# Designing a nanobody against a Halorubrum PadR domain

The starting design is a 119-residue nanobody (VHH) that sits against its target, a PadR-type transcription regulator domain from Halorubrum, using its three CDR loops and part of its framework.

Target: MSATTDVDVVAGLTAFQRDLLRALAKTDEQSGLSLKTDLRTYYGEEINHSRLYQNLDELVAHGLINKRRRDGRTNSYSLTAAATTALEERDAWVRGETA

Starting nanobody: QVQLVESGGGLVQAGGSLRLSCTASGRTLSIIEMAWFRQAPGKEREFLATVDWSGGSTYYMDSVKGRFTISRDKGKNTVYLQMDSLKPEDTAVYYCTANIKGRYLKDYWGQGTQVTVSS

The predicted pose of the binder on its target:
């Protein structure tokens, strides 16, 4: 499955998609509204609903997050193992720790 | 200064239809997007559908796709939710929300309108 490095997957994402992954790395298993609040706080302004939910769906399609219905109604989003690994590798790369 | 007022809720039998409306009022509104959410008692607020204001493109959650239709009338600053094939599970308070750009993009929420679907 991950013949390419997980760093390559994250490098191909938009900045907004990376920020969504980081928000989940900080606090996993969030609803869309909770993520909206996190990103609103970070960006200093609100996030479009369509931008948020379409990008979450793209991350699901990439295999980087899971979408699960909570209480049978609200979607909850969590990182996959692949996403966690890819973020750790990117962090090491950013700090100059990967060869 | 910005107010969103929902209307059109009520009691309907399963299989029936309702059309919700939500009008944004205030001076000079730069509406970017309007959307519908709902909240059943004791549950989290659930996103349903959204419409881009200028271009009119829509996005729906799977739970309502094919049964609900969101639309807007730019001239009236009004968003609609046509709800068909209603089920008892659709019983909730329905909320309209708008992303409006002033200095910053902000969310505004209506007071909600009750929809009750009897079996």
């Amino acid at each position: 499955m991950s013949a390419t490095t997980d760093v390559d997957v994250v490098a191909g994402l938009t900045a907004f998609q990376r920020d969504l992954l980081r928000a989940l790395a900080k606090t996993d298993e969030q609803s869309g509204l909770s993520l909206k609040t996190d990103l609103r706080t970070y960006y200093g302004e609100e996030i479009n609903h369509s931008r948020l939910y379409q990008n979450l769906d793209e991350l699901v399609a990439h295999g980087l997050i899971n979408k699960r219905r909570r209480d049978g109604r609200t979607n909850s989003y969590s990182l996959t193992a692949a996403a966690t690994t890819a973020l750790e590798e990117r962090d090491a790369w950013v700090r100059g720790e990967t060869a | 200064q910005v107010q969103l007022v929902e209307s059109g809720g009520g009691l309907v039998q399963a299989g029936g239809s309702l059309r919700l409306s939500c009008t944004a009022s205030g001076r000079t509104l730069s509406i970017i997007e309007m959307a519908w959410f709902r909240q059943a008692p004791g549950k989290e607020r659930e996103f349903l559908a959204t419409v881009d204001w200028s271009g009119g493109s829509t996005y729906y959650m799977d739970s309502v796709k094919g049964r609900f239709t969101i639309s807007r009338d730019k001239g009236k600053n009004t968003v609609y939710l046509q709800m068909d094939s209603l089920k008892p599970e659709d019983t909730a308070v329905y909320y309209c929300t708008a992303n409006i750009k002033g200095r910053y993009l902000k969310d505004y929420w209506g007071q909600g309108t009750q929809v009750t679907v009897s079996s």

Numbering runs sequentially along each chain, without an antibody scheme. All structures and binding effects here are computed and still await experimental testing.

The nanobody's E33, A35, F37, F47 and T50 gather around the target's helical H49 and S50, while its Y59 lies on the target's Y53 and Q54. CDR3 follows the target loop carrying E45 and E46, and framework residues meet the target's R69, R70 and R73. Each mutant is built on, and compared with, the best design so far, called the current lead.

## 1. N99→V, Y104→R, D107→Q

Q: Should these CDR3 mutations go into affinity maturation?

A: No; they are predicted to undermine binding severely, and no reliable pose emerges. The nanobody's N99 and Y104 only graze the target, whereas D107 forms a salt bridge with the target's K36. Neutral glutamine cannot keep that charge pairing, a plausible cost, though the mutations are not tested separately.

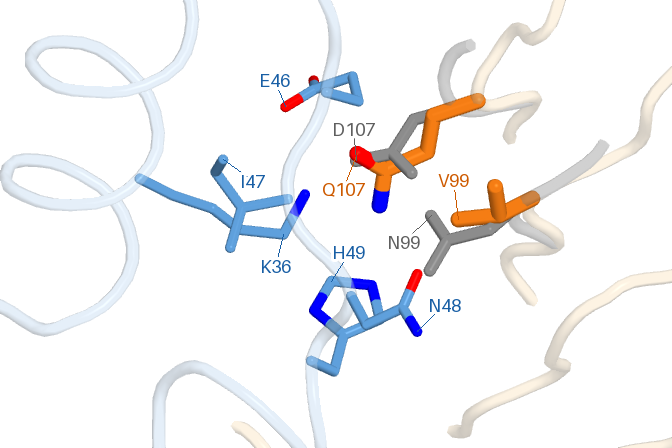
D107→Q and N99→V overlaid on the lead's pose near the target's K36 and E46 to H49, with old side chains gray, new ones orange and target residues blue. In every panel, a dashed line is a polar contact in that particular model; the text counts only contacts that most of the models share.

## 2. R103→Y, Y104→R, D107→Q

Q: Which direction does predicted binding move with this CDR3 set?

A: Sharply downward, with the placement uncertain. The nanobody's R103 has no steady target contact to lose. This mutant shares Y104→R and D107→Q with the previous one, so suspicion falls on that pair, perhaps through the lost bridge to the target's K36.

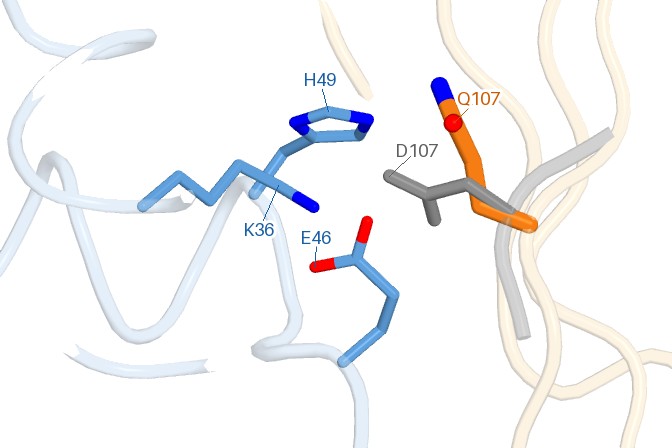
D107→Q overlaid on the lead's pose beside the target's K36, E46 and H49.

## 3. L105→R

Q: Is the predicted effect of this CDR3 mutation on affinity positive, negative or null?

A: Positive, and this becomes the current lead. Like leucine, arginine lies against the target's E45 and hydrogen-bonds through its backbone to E45 and E46, although it stops packing on E46. A long, positive side chain probably suits this acidic loop, even without a salt bridge of its own.

Elsewhere, the nanobody's D62 gains a salt bridge to the target's K67, its E44 meets the target's T74, and its T50 meets H49. Its K101 loses a bridge to the target's E45.

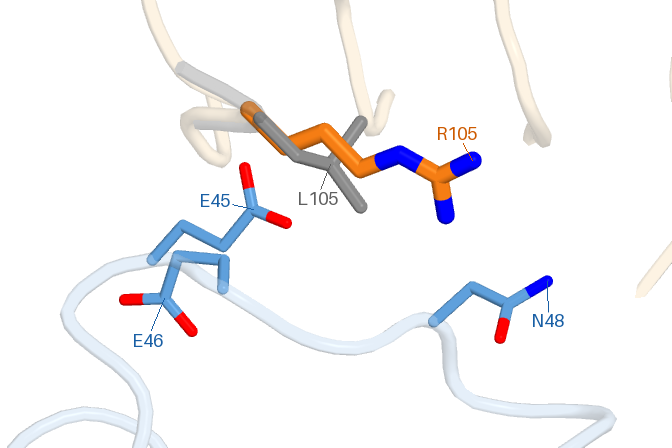
L105→R beside the target's E45, E46 and N48.

## 4. E33→Y, T50→H, Y59→N

Q: Are these CDR1 and CDR2 mutations predicted to improve on the current lead?

A: No, they are a large step backward, without a dependable binding mode. In the lead, E33 hydrogen-bonds to the target's H49 and S50, T50 rests against them, and Y59 hydrogen-bonds to the target's D57. Larger rings may crowd the first site, while asparagine may fall short of the second.

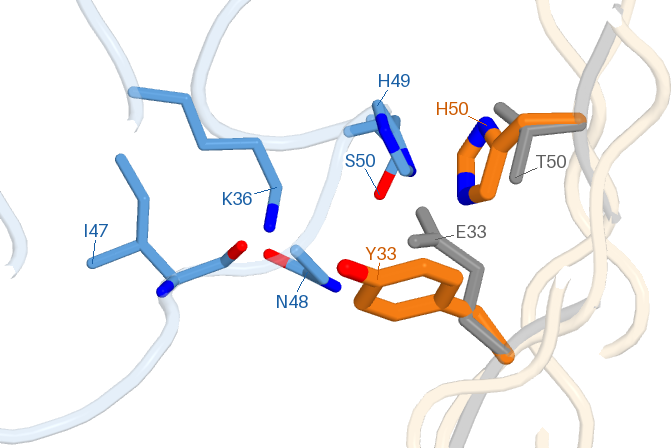
E33→Y and T50→H overlaid on the lead's pose near the target's K36 and I47 to S50.

## 5. E33→G, Y59→D, D107→G

Q: Do these mutations, one in each CDR, belong in the next round?

A: No; predicted binding is far poorer and the pose is unresolved. The glycines remove side chains that engage the target's H49, S50 and K36. Aspartate at 59 would also bring negative charge toward the target's D57. Any of these could contribute.

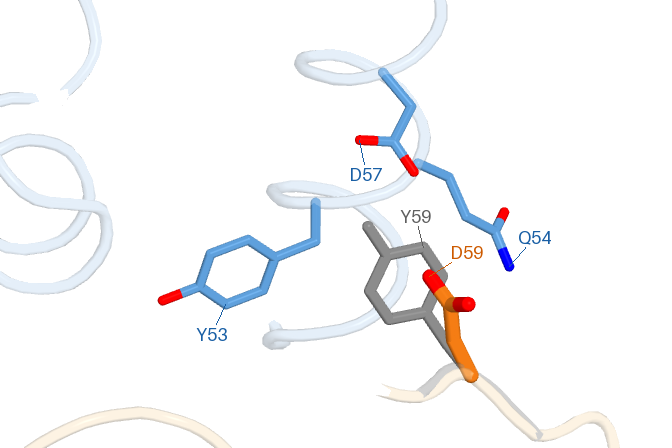
Y59→D overlaid on the lead's pose by the target's Y53, Q54 and D57.

## 6. T50→I

Q: Which way is binding expected to move with this CDR2 mutation?

A: Steeply downward, and the nanobody cannot be placed with confidence. Threonine sits against the target's H49 and S50. Isoleucine keeps the branched shape but adds bulk and drops the hydroxyl, which suggests a tight or polar spot.

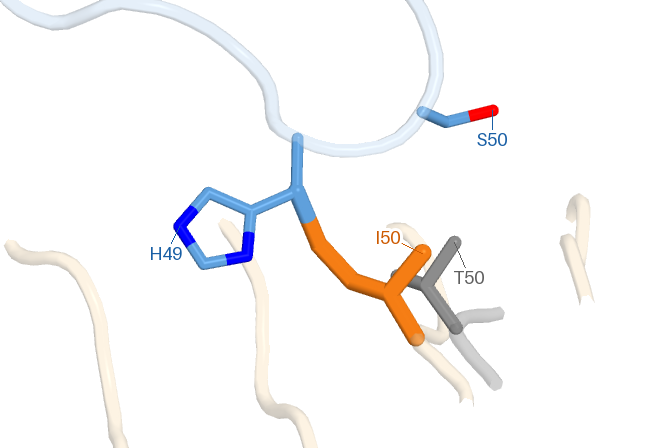
T50→I overlaid on the lead's pose against the target's H49 and S50.

## 7. Y59→Q, R105→Y, D107→Q

Q: Is the computed effect of this combination positive, negative or null?

A: Strongly negative, with no convincing complex. The mutant gives up the ring lying on the target's Y53 and Q54, the positive charge beside its acidic loop, and the charge partner for its K36. The separate costs cannot be untangled.

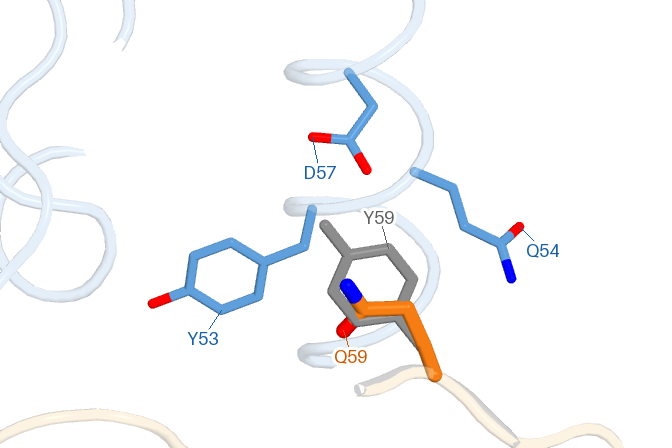
Y59→Q overlaid on the lead's pose near the target's Y53, Q54 and D57.

## 8. I32→D

Q: Is this CDR1 mutant predicted to beat the current lead?

A: No, it is roughly equal, so I32 stays. Isoleucine has no steady target contact, whereas aspartate hydrogen-bonds to the target's N48. The nanobody also gains packing on the target's E46, N48 and R73, but loses its T50 contact with H49, its M61 contact with Y53 and its D62 bridge to K67. The gains and losses appear to cancel.

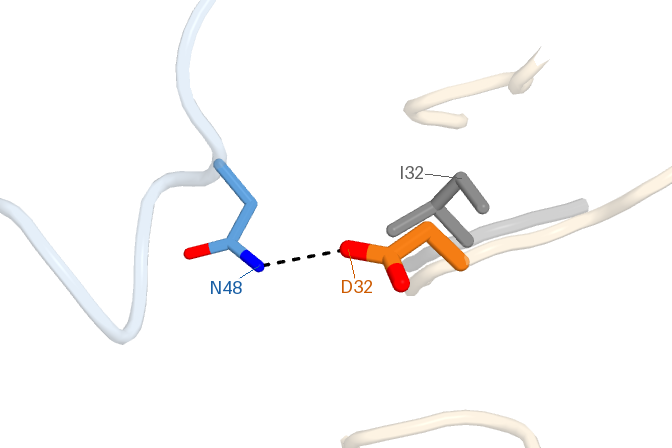
I32→D next to the target's N48.

## 9. T50→N

Q: Should this CDR2 mutation be carried into maturation?

A: No; it is expected to harm binding badly, and no trustworthy pose remains. Asparagine is polar like threonine, but longer and differently shaped. Taken with isoleucine, this suggests that fit against the target's H49 and S50 matters more than polarity alone.

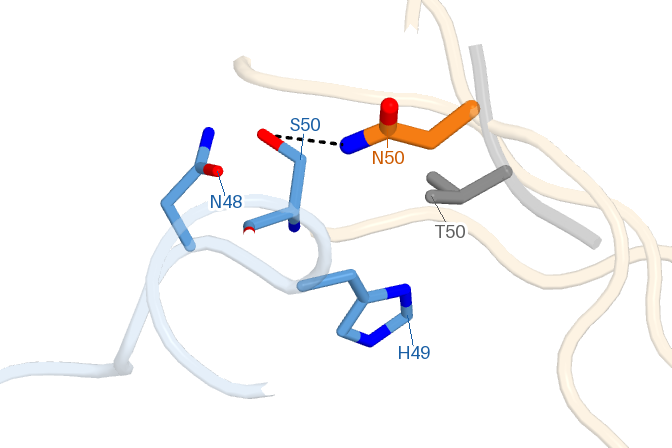
T50→N beside the target's N48, H49 and S50.

## 10. Y59→H

Q: Where does modelled binding go with this CDR2 mutation?

A: Far downward, leaving the arrangement in doubt. Tyrosine lies across the target's Y53, Q54 and D57 and hydrogen-bonds to D57. Histidine is also aromatic, but is probably too short to do both jobs.

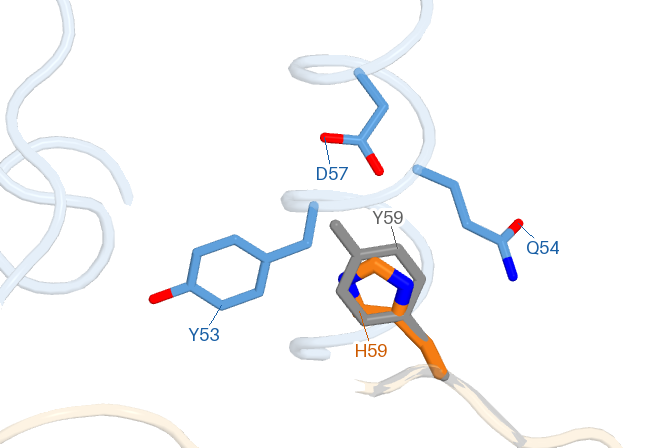
Y59→H overlaid on the lead's pose facing the target's Y53, Q54 and D57.

## 11. E33→Y, N99→R, Y104→N

Q: Is the expected effect of these CDR1 and CDR3 mutations positive, negative or null?

A: Heavily negative, with no settled docking position. The nanobody's N99 and Y104 only brush the target, so losing E33's hydrogen bonds to the target's H49 and S50 is a natural suspect. A bulky arginine at 99 could also interfere.

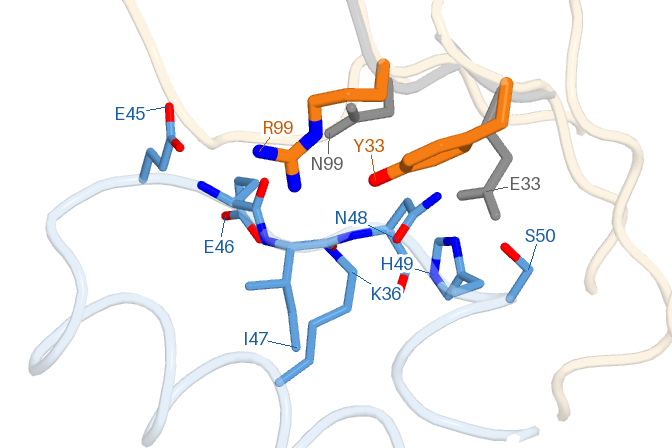
E33→Y and N99→R overlaid on the lead's pose near the target's K36 and E45 to S50.

## 12. E33→K

Q: Is this CDR1 charge reversal predicted to be an improvement?

A: No, it is a major step backward, and the pose becomes unreliable. Glutamate can accept hydrogen bonds from the exposed backbone NH groups of the target's H49 and S50, where a helix begins. Lysine's amine cannot, and helix starts generally favor negative charge. This single mutation points to a need for an acceptor here.

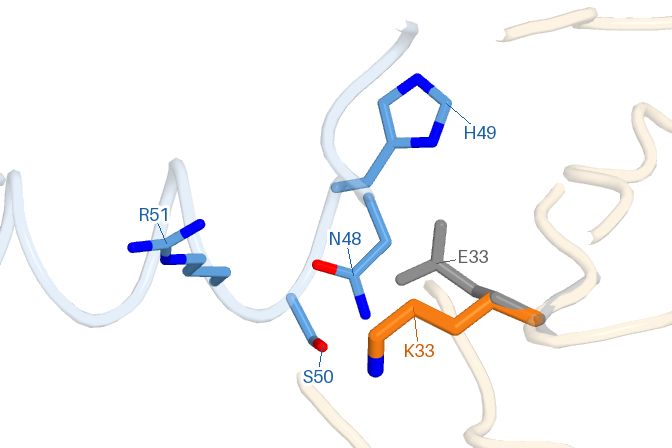
E33→K overlaid on the lead's pose by the target's N48, H49, S50 and R51.

## 13. R105→F

Q: Does this CDR3 mutation earn a place in the next round?

A: No; predicted binding suffers greatly. Phenylalanine packs on the target's E46, but the contact with E45 and the backbone hydrogen bonds to both residues disappear. Leucine supports those bonds without any charge, so the rigid ring may be displacing the loop.

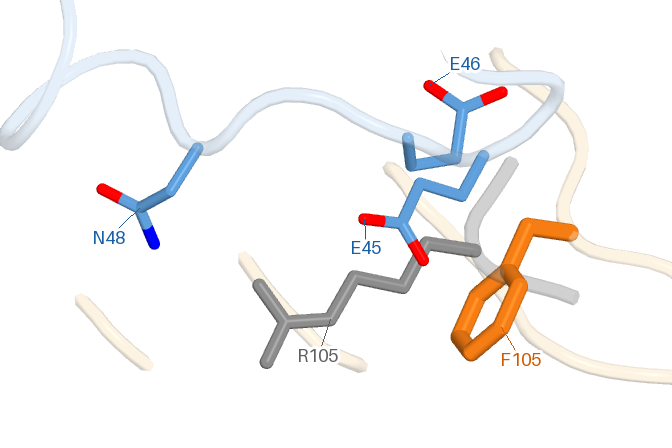
R105→F beside the target's E45, E46 and N48.

## 14. E33→Q, Y59→N, Y104→V

Q: In which direction does this combination shift computed binding?

A: A long way down, without a credible pose. Glutamine keeps glutamate's shape near the target's H49 and S50 but lacks its charge. Since the mutant also loses Y59's ring and Y104's light touch on the target loop, it does not show whether that charge is essential.

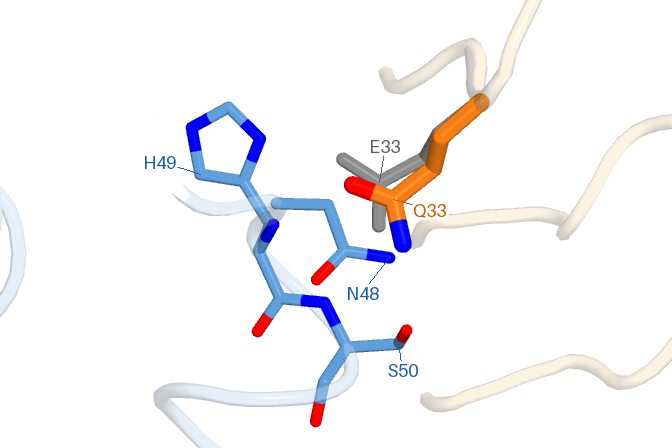
E33→Q overlaid on the lead's pose near the target's N48, H49 and S50.

## 15. Y59→W

Q: Is this CDR2 mutation's modelled effect positive, negative or null?

A: Very negative, and the complex is poorly defined. Tryptophan offers more aromatic surface for the target's Y53 and Q54, but it is wider and has no hydroxyl at its tip to reach D57. Precise geometry seems to count for more than ring area.

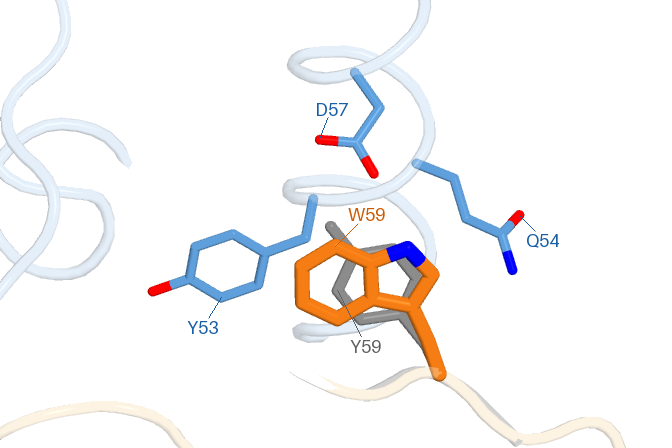
Y59→W overlaid on the lead's pose against the target's Y53, Q54 and D57.

## 16. T50→S, Y104→P, R105→K

Q: Is this CDR2 and CDR3 mutant expected to surpass the current lead?

A: No, it is a step backward. Serine only skims the target's H49 and S50, while proline picks up packing on its E45. Residue 105 trades its bonds to the target's E45 and E46 for a backbone hydrogen bond to R40, and the nanobody's E44 leaves the target's T74. Keeping the positive charge does not preserve the loop pairing here, though proline may be what reshapes it.

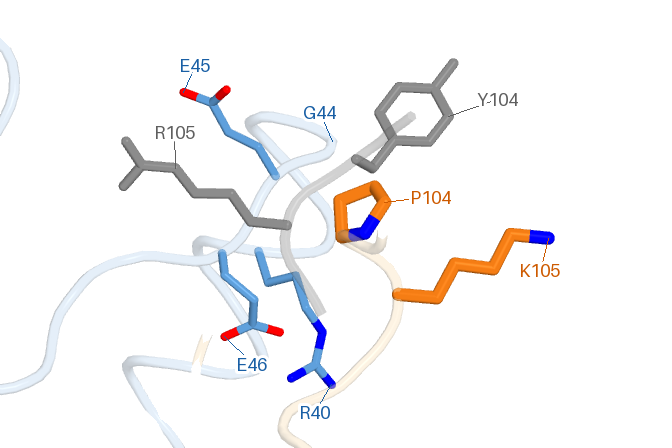
R105→K and Y104→P near the target's R40, G44, E45 and E46, with the old binder overlaid on the new pose.

## 17. Y59→S

Q: Should maturation include this CDR2 mutation?

A: No; it is predicted to weaken binding drastically, with no clear placement. Serine keeps a hydroxyl but lacks the ring that covers the target's Y53 and Q54 and carries the hydroxyl out to D57. With histidine and tryptophan, this suggests that both parts of tyrosine matter.

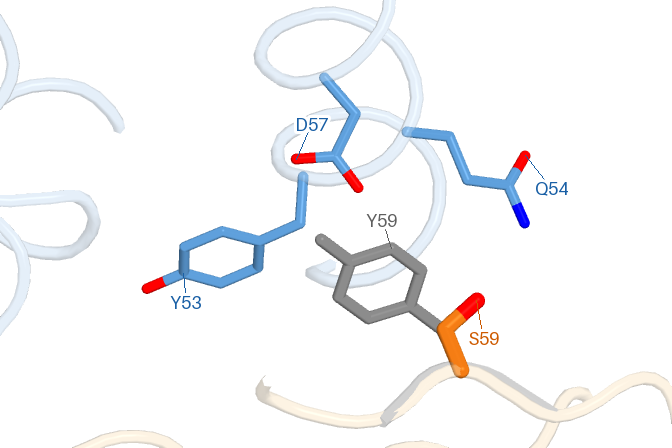
Y59→S overlaid on the lead's pose by the target's Y53, Q54 and D57.

## 18. E33→D, T97→Y, Y104→E

Q: Which direction does predicted binding take with these CDR1 and CDR3 mutations?

A: Upward, making this the current lead. The shorter D33 keeps the hydrogen bonds to the target's H49 and bonds to N48 in place of S50. Whereas T97 only grazes H49, Y97 packs on it and hydrogen-bonds to the target's K36. E104 makes no steady contact.

The nanobody's D52 now hydrogen-bonds to the target's N48 and S50, and its I32 meets N48. Its F37 leaves H49, and R105 loses its backbone bonds to the target's E45 and E46. A richer network around H49 may explain the gain, but no mutation can take the credit alone.

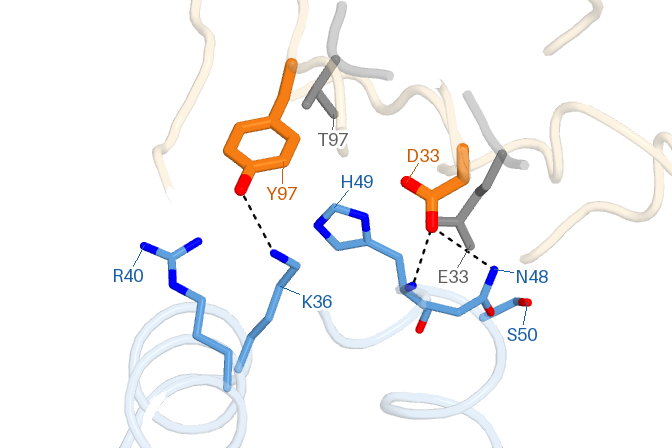
E33→D and T97→Y among the target's K36, R40, N48, H49 and S50.

## What the target wants from a binder

The best design carries E33→D, T97→Y, Y104→E and L105→R. It has a confidently modelled interface and is predicted to bind far better than the starting nanobody.

Final nanobody: QVQLVESGGGLVQAGGSLRLSCTASGRTLSIIDMAWFRQAPGKEREFLATVDWSGGSTYYMDSVKGRFTISRDKGKNTVYLQMDSLKPEDTAVYYCYANIKGRERKDYWGQGTQVTVSS

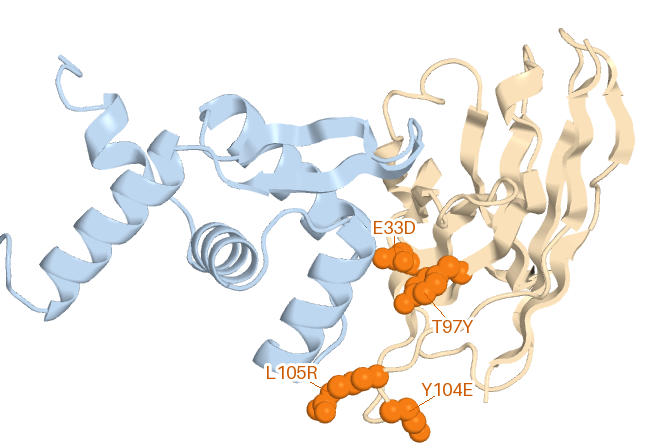
The final complex, with the target pale blue, the nanobody pale orange and side chains that differ from the start as orange spheres.

The predictions favor surrounding the target's N48, H49 and S50 with acidic hydrogen-bond acceptors at nanobody positions 33 and 52, a compact threonine at 50, and the rings of F47 and Y97. They favor tyrosine at 59, covering the target's Y53 and Q54 while reaching D57.

In CDR3 they favor arginine at 105, which ends up against the target's R40 and G44. Aspartate at 107, finally paired with the target's R40, looks worth keeping, although it is never changed alone. Framework acids add salt bridges, with the nanobody's E44, E46 and D62 meeting the target's R70, R73 and K67 respectively.

The predictions argue against lysine at 33, larger side chains at 50, replacing Y59, and phenylalanine at 105. They also give no reason to favor an added hydrogen bond when it comes at the cost of contacts elsewhere.